User: A tryptophan on a strand of the target, an L,D-transpeptidase family protein from Pseudonocardia, offers its broad ring to a 90-residue minibinder.

Target: MVGPPRAFPLAVLAVAVLGTGNAHAQPAPPTPALIAGTPCATGYKACVSLGDQRAWLTDGAKVVSGPIDVISGGPGQETPSGNFAVEWKNKDHKSGEHKTPEGLPSPMPFAVFFAAGGIAFHEGTMDRPSAGCVRLPRAEAEKYFNILQVGDKVQVIGG

Starting binder: SFIDEQLEKIFAGFPEQAKLKKQMKAYIAYKFIYEAGDEEGMEDFLIELADEMASLSEKKRKKFLKIMAEKFNKGEPPEPDEMLEMVKEV

This is the structural model for those sequences.
Amino acid sequence: MVGPPRAFPLAVLAVAVLGTGNAHAQPAPPTPALIAGTPCATGYKACVSLGDQRAWLTDGAKVVSGPIDVISGGPGQETPSGNFAVEWKNKDHKSGEHKTPEGLPSPMPFAVFFAAGGIAFHEGTMDRPSAGCVRLPRAEAEKYFNILQVGDKVQVIGG
Amino acid sequence: SFIDEQLEKIFAGFPEQAKLKKQMKAYIAYKFIYEAGDEEGMEDFLIELADEMASLSEKKRKKFLKIMAEKFNKGEPPEPDEMLEMVKEV
């Protein structure tokens, strides 16, 4: 009648190991070194702070451009935080998913896509939240498009 | 995955185009899955593109991939139907 007792050893051992902590005290993992003046770790060529609504370009070690003001996704459509990389770019992108009030595909000039679901840096209005993208003023969007290359790492720090 | 399998066929013999392969994977998934919600259309597109590539000489395959890499690097990715036209005419 007693079921097989396989669950006990695995779960108990895992918990006990976590709780005792020190046959060989491991140092805490190093806090990632930050690029001075940004909230982002070294190695990230683009840095976004959702809490500050700002972005920077870096060479992976030092700020190259910024901070600049950005507008990110609004409530229910938040820009995802985390670690990403540039996937593809489209200079004259038109969003098939989002439409203008006239029903036309919404322009996304200088689009630099970096996360699943069509999340990109692009030029756009700075006066209201986006549907998830990180909008930039035109001059900055063109700069991001020209400087960022596919594979460049992008970090988005939550707000 | 199906997209990975077809892209391996499309890029067979061209490891130097690994960057383009990654770009095309993300772009094709965006156009068909995210934008259109049409996984069957993505599968049909990939099968057709792989079949067209397989019918080309190595020289023409190299030429097509080079043209695609140039367009993607400029941020001017061709639409999927344009890719099919381009591969048939290379």

How do they meet?

Advisor: All structures and binding outcomes here are computed, not measured. The binder's second helix runs past that tryptophan, Trp88, reaching Val150 on one side and the Gly96 and Gly117 loops on the other. A binder loop lies beside target residues 88 to 91. Every residue we discuss from 87 upward is the target's, and lower numbers are the binder's.

User: Gly75, in that binder loop, shares a backbone hydrogen bond with Lys91. What does G75H do?

Advisor: It is predicted to bind worse. His75 keeps the bond and reaches Lys89 and Phe145, but the binder's Tyr34 loses several contacts. The loop may depend on glycine's small size or backbone freedom.

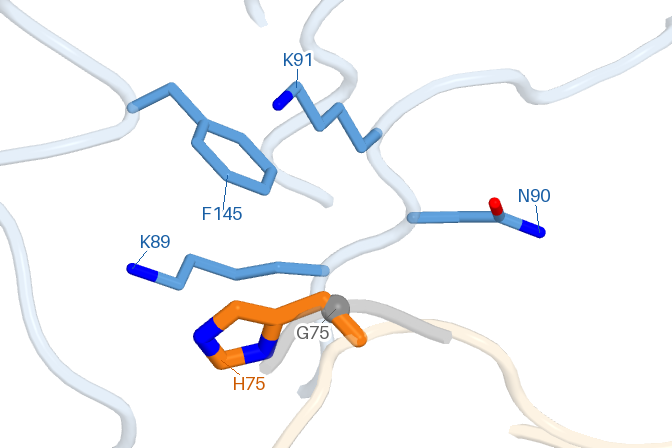
G75H near target Lys89, Lys91 and Phe145, with the old side chain gray, the new one orange and target residues blue. Only one of the repeated predictions is pictured each time, with dashes for its possible hydrogen bonds; only those that persist from model to model count as bonds in the text.

User: Ala26, in the second helix, touches Glu87. How about A26P?

Advisor: This mutant is predicted to bind better and becomes the incumbent. Pro26 touches both Glu87 and Trp88, although Lys19 and Tyr34 give up some contacts. Proline often disturbs helices, but here its ring may pay its way by resting against the tryptophan.

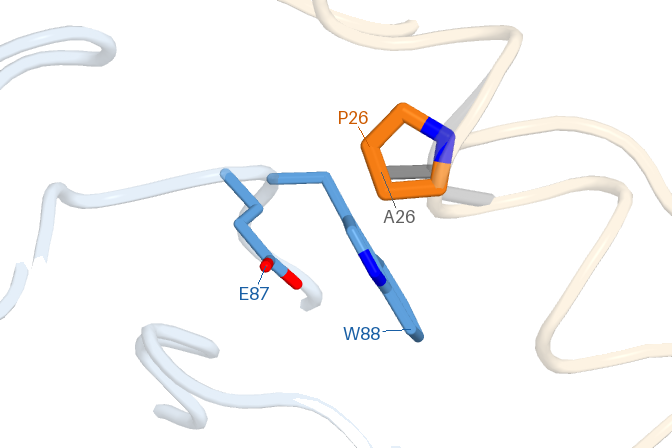
A26P with target Glu87 and Trp88.

User: Further along the helix, Tyr34 now lies against Ala116 and Gly117. And Y34Q?

Advisor: The mutation is predicted to be neutral, so Tyr34 stays. Gln34 still touches Gly117 and hydrogen-bonds to Glu97, while Lys19 regains Val150. The polar contact plausibly makes up for the missing ring.

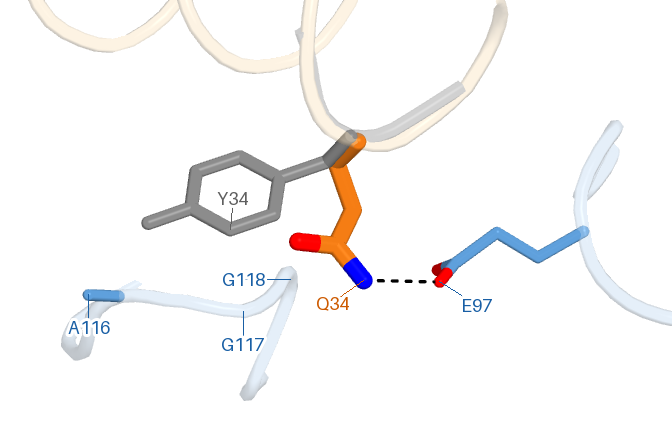
Y34Q with target Glu97, Ala116 and Gly117.

User: Tyr27, on the same helix, rests against Trp88. What happens with Y27E?

Advisor: It is predicted to be severely damaging, and no reliable binding arrangement emerges. A small, charged carboxylate is probably a poor substitute for an aromatic face beside tryptophan.

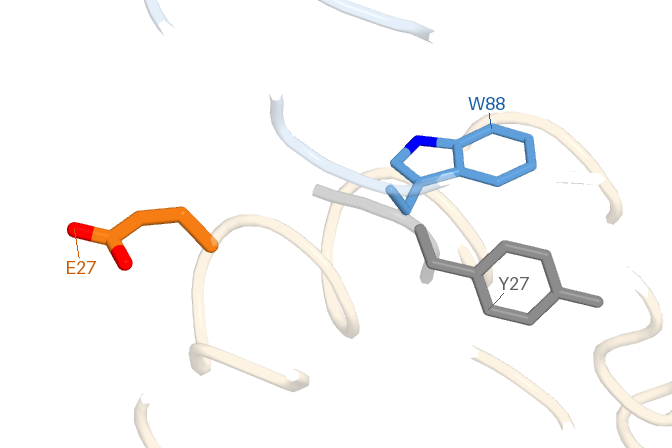
Y27E, laid onto the earlier design's pose, with target Trp88.

User: One turn on, Tyr30 touches Trp88, His93, Phe113 and Gly118, and hydrogen-bonds to His93. What about Y30R?

Advisor: The mutant is predicted to bind far more weakly, with no dependable placement on the target. Arginine's length and positive charge may be hard to accommodate among these rings.

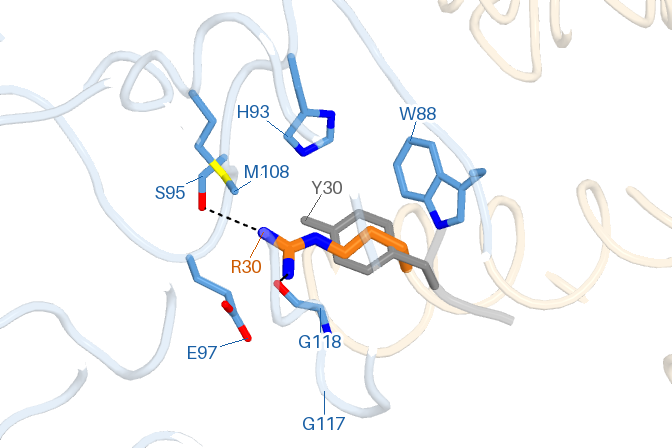
Y30R with target Trp88, His93 and Gly118.

User: Back at Tyr27 and its contact with Trp88, how does Y27K fare?

Advisor: It is predicted to be very harmful, again leaving the binder's position uncertain. Since both charges fare badly, the likely problem is losing the tyrosine ring.

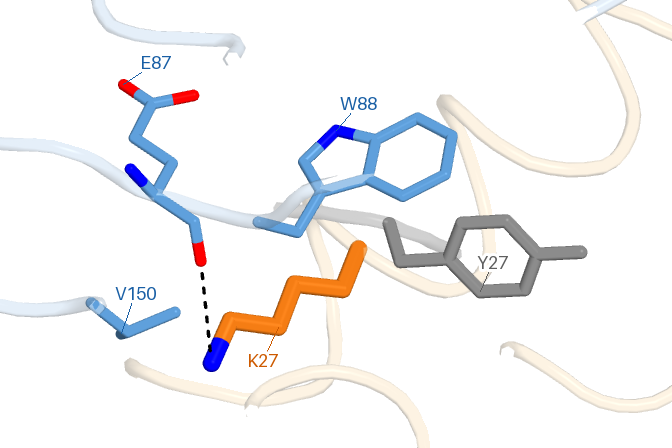
Y27K with target Glu87, Trp88 and Val150.

User: And Y30E, replacing the tyrosine that meets Trp88, His93, Phe113 and Gly118?

Advisor: That is predicted to be advantageous and is carried forward. Glu30 keeps all three ring contacts and the His93 hydrogen bond, giving up only Gly118. Elsewhere, Gln23 gains Trp88, Lys19 regains Val150 and Glu35 hydrogen-bonds to His93. A side chain smaller than tyrosine or arginine may let the helix settle more comfortably.

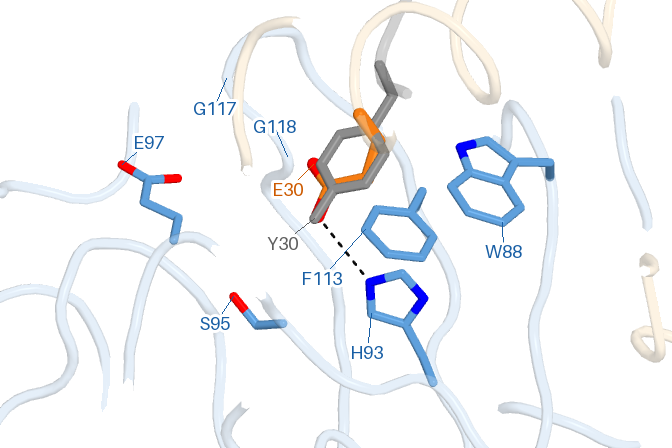
Y30E with target Trp88, His93 and Phe113.

User: Gln17 sits in a binder loop with no consistent target contact. Does Q17F matter?

Advisor: It is predicted to bind worse. Phe17 finds no steady partner either, yet Glu30 loses its contact and hydrogen bond with His93. The contacts do not explain how the effect travels that far.

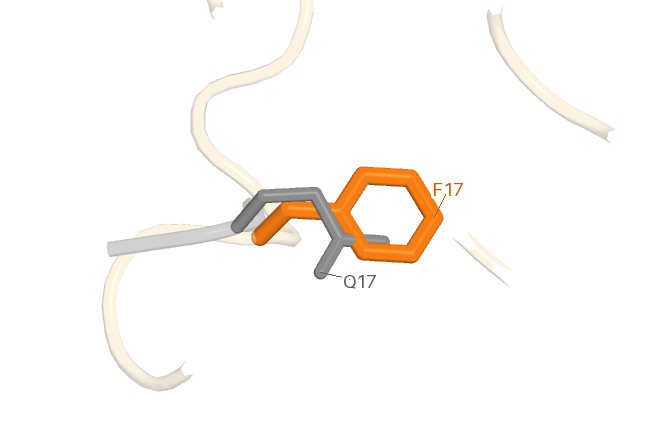
Q17F, with no target residue close enough to be drawn.

User: Glu30 touches Trp88, His93 and Phe113 and hydrogen-bonds to His93, while Ala36, in the same helix, has no lasting target contact. What does E30Q+A36S give?

Advisor: The pair is predicted to be beneficial, and both mutations enter the incumbent. Gln30 keeps Trp88 and Phe113 but lets go of His93, and Ser36 makes no steady contact. An uncharged amide may be easier to bury beside aromatic rings, but neither mutation can be credited separately.

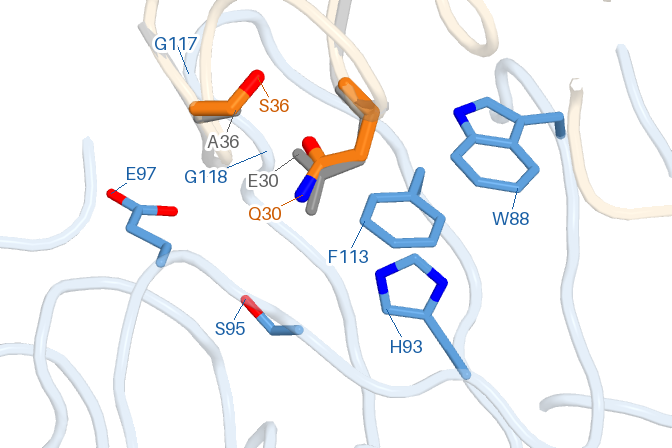
E30Q+A36S with target Trp88, His93 and Phe113.

User: Gly75 still has its backbone bond to Lys91. What comes of G75E?

Advisor: It is predicted to be strongly deleterious, and no trustworthy pose is found. The nearby target lysines might seem to invite an acid, but this result and the histidine one suggest that the loop has trouble accepting a side chain here.

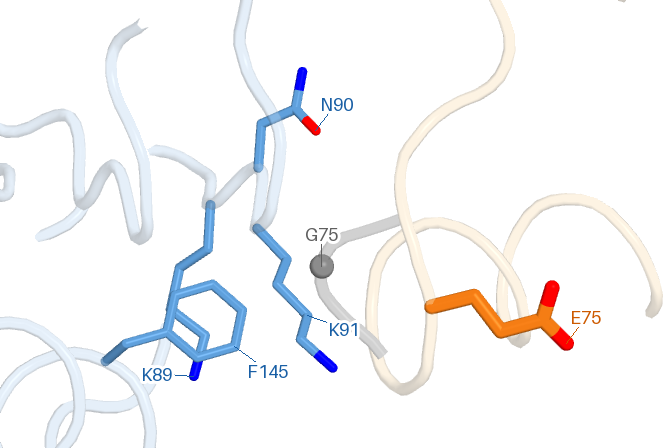
G75E, laid onto the earlier design's pose, with target Lys89, Asn90 and Lys91.

User: Gln23, in the second helix, spans Trp88 and Val150. How does Q23R do?

Advisor: The mutant is predicted to bind much worse, without a well-defined complex. Arginine may be too long or too charged for the space between these largely nonpolar side chains.

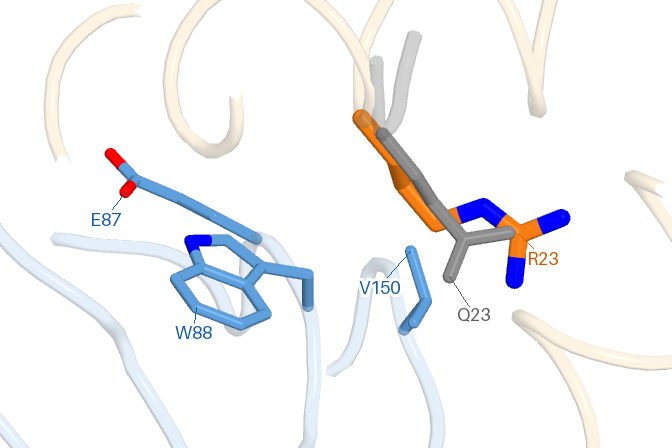
Q23R with target Glu87, Trp88 and Val150.

User: Pro77 meets Trp88 and Asn90 from the binder's loop. What about P77F?

Advisor: It is predicted to be highly damaging, and the binder has no convincing position. Phenylalanine is bulkier and lacks proline's backbone restraint, so it could crowd the tryptophan or loosen the loop.

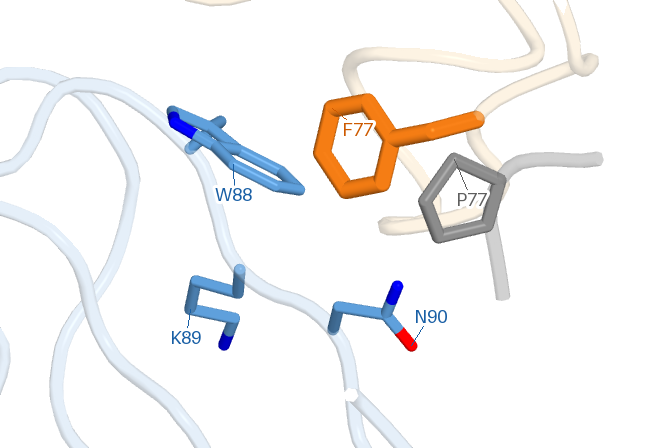
P77F with target Trp88, Lys89 and Asn90.

User: Glu35, on the second helix, hydrogen-bonds to His93 and touches Ser95 and Gly96. What is the effect of E35L?

Advisor: This one is predicted to bind far more weakly. Leu35 touches only Glu97. Its side chain cannot hydrogen-bond, which probably leaves this polar stretch of the target without a suitable partner.

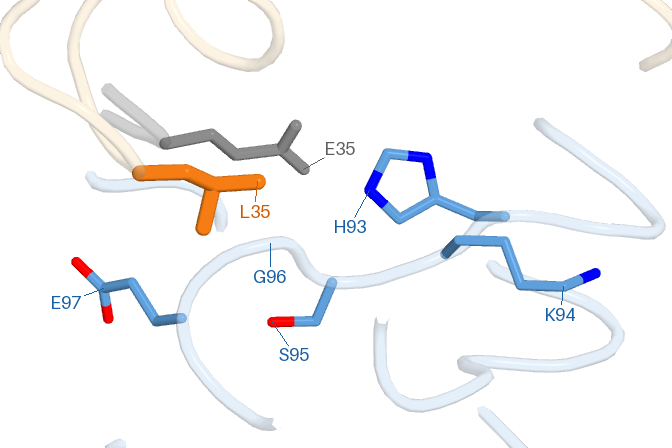
E35L with target His93, Ser95, Gly96 and Glu97.

User: Gln17 has no steady partner, and Gln30 lies against Trp88 and Phe113. What about Q17F+Q30Y?

Advisor: Together they are predicted to be very harmful. Phe17 stays out of steady contact, while Tyr30 adds Gly118 and a hydrogen-bonded contact with His93. However, Gln23 loses Trp88, Tyr34 loses Gly118 and Glu35 loses its His93 bond. Q17F was already unfavorable alone, so the tyrosine need not account for the whole drop.

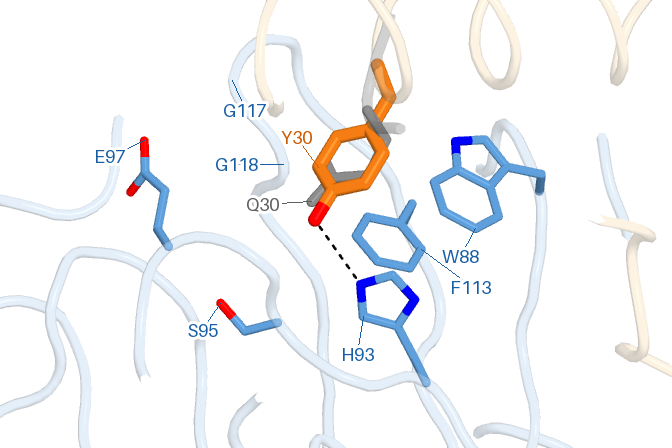
Q30Y with target Trp88, His93, Phe113 and Gly118.

User: In the incumbent, Tyr34 covers Ala116, Gly117 and Gly118 and hydrogen-bonds to the Gly117 backbone. How does Y34N turn out?

Advisor: It is predicted to bind much worse. The binder shifts, and Asn34 hydrogen-bonds to the backbones of Lys94 and Gly96 instead. Pro26 loses Glu87, Gln30 loses Phe113 and Glu35 loses its His93 bond. Glutamine was tolerated here in an earlier design, so asparagine may simply be too short to reach Gly117.

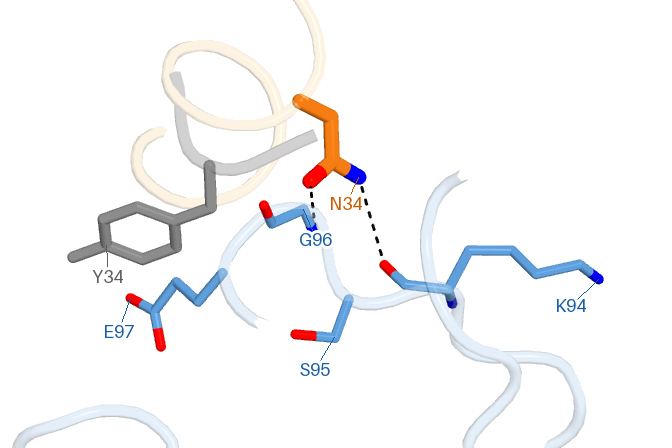
Y34N, with the old binder laid onto the new pose, near target Lys94 and Gly96.

User: What about Q30Y alone, replacing the glutamine against Trp88 and Phe113?

Advisor: It is predicted to be deleterious, though less so than with Q17F, and Gln30 stays. Tyr30 keeps both partners, adds His93 and Gly118, and hydrogen-bonds to His93. Glu35 gains a bond to the Gly96 backbone, but Gln23 loses Trp88, and Tyr34 loses Gly118 and its Gly117 bond. The large ring seems to gain contacts at its neighbors' expense.

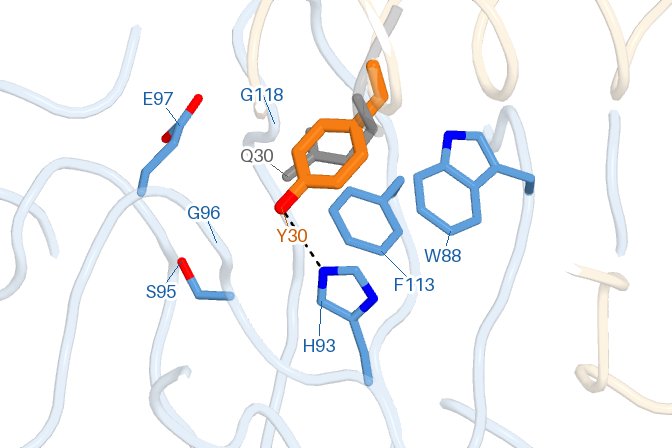
Q30Y with target Trp88, His93, Gly96, Phe113 and Gly118.

User: Which design comes out best?

Advisor: The one carrying A26P+Y30Q+A36S. It is predicted to bind far better than the start, with a confidently modelled interface.

Final binder: SFIDEQLEKIFAGFPEQAKLKKQMKPYIAQKFIYESGDEEGMEDFLIELADEMASLSEKKRKKFLKIMAEKFNKGEPPEPDEMLEMVKEV

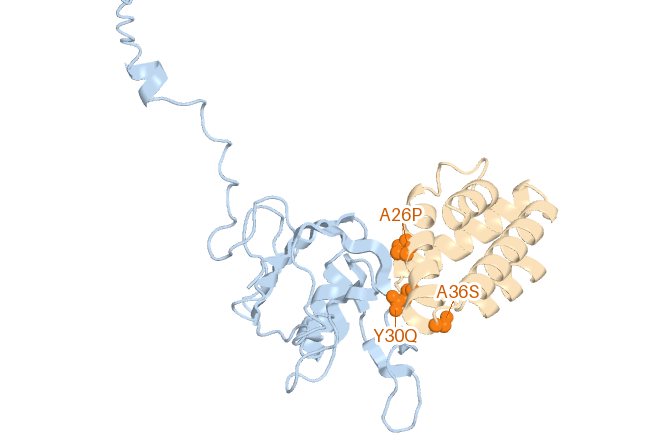
The final complex, with the target pale blue, the binder pale orange and side chains that differ from the start as orange spheres.

User: So what does this target want from a binder?

Advisor: The predictions favor surrounding the target's Trp88 with the binder's Gln23, Pro26, Tyr27, Gln30 and Pro77. That means an aromatic ring at 27, compact prolines at 26 and 77, and medium-sized polar side chains at 23 and 30, where they also reach Val150 and Phe113 respectively.

Around that center, they favor glycine at 75 for the backbone bond to Lys91, a hydrogen-bonding side chain such as glutamate at 35 for His93, and one at 34 long enough to reach Gly117, such as tyrosine or glutamine.

They disfavor charged replacements at 27, arginine at 23 or 30, added bulk at 30, 75 or 77, asparagine at 34, leucine at 35 and phenylalanine at 17. Extra contacts at one position are a poor guide when its neighbors lose theirs.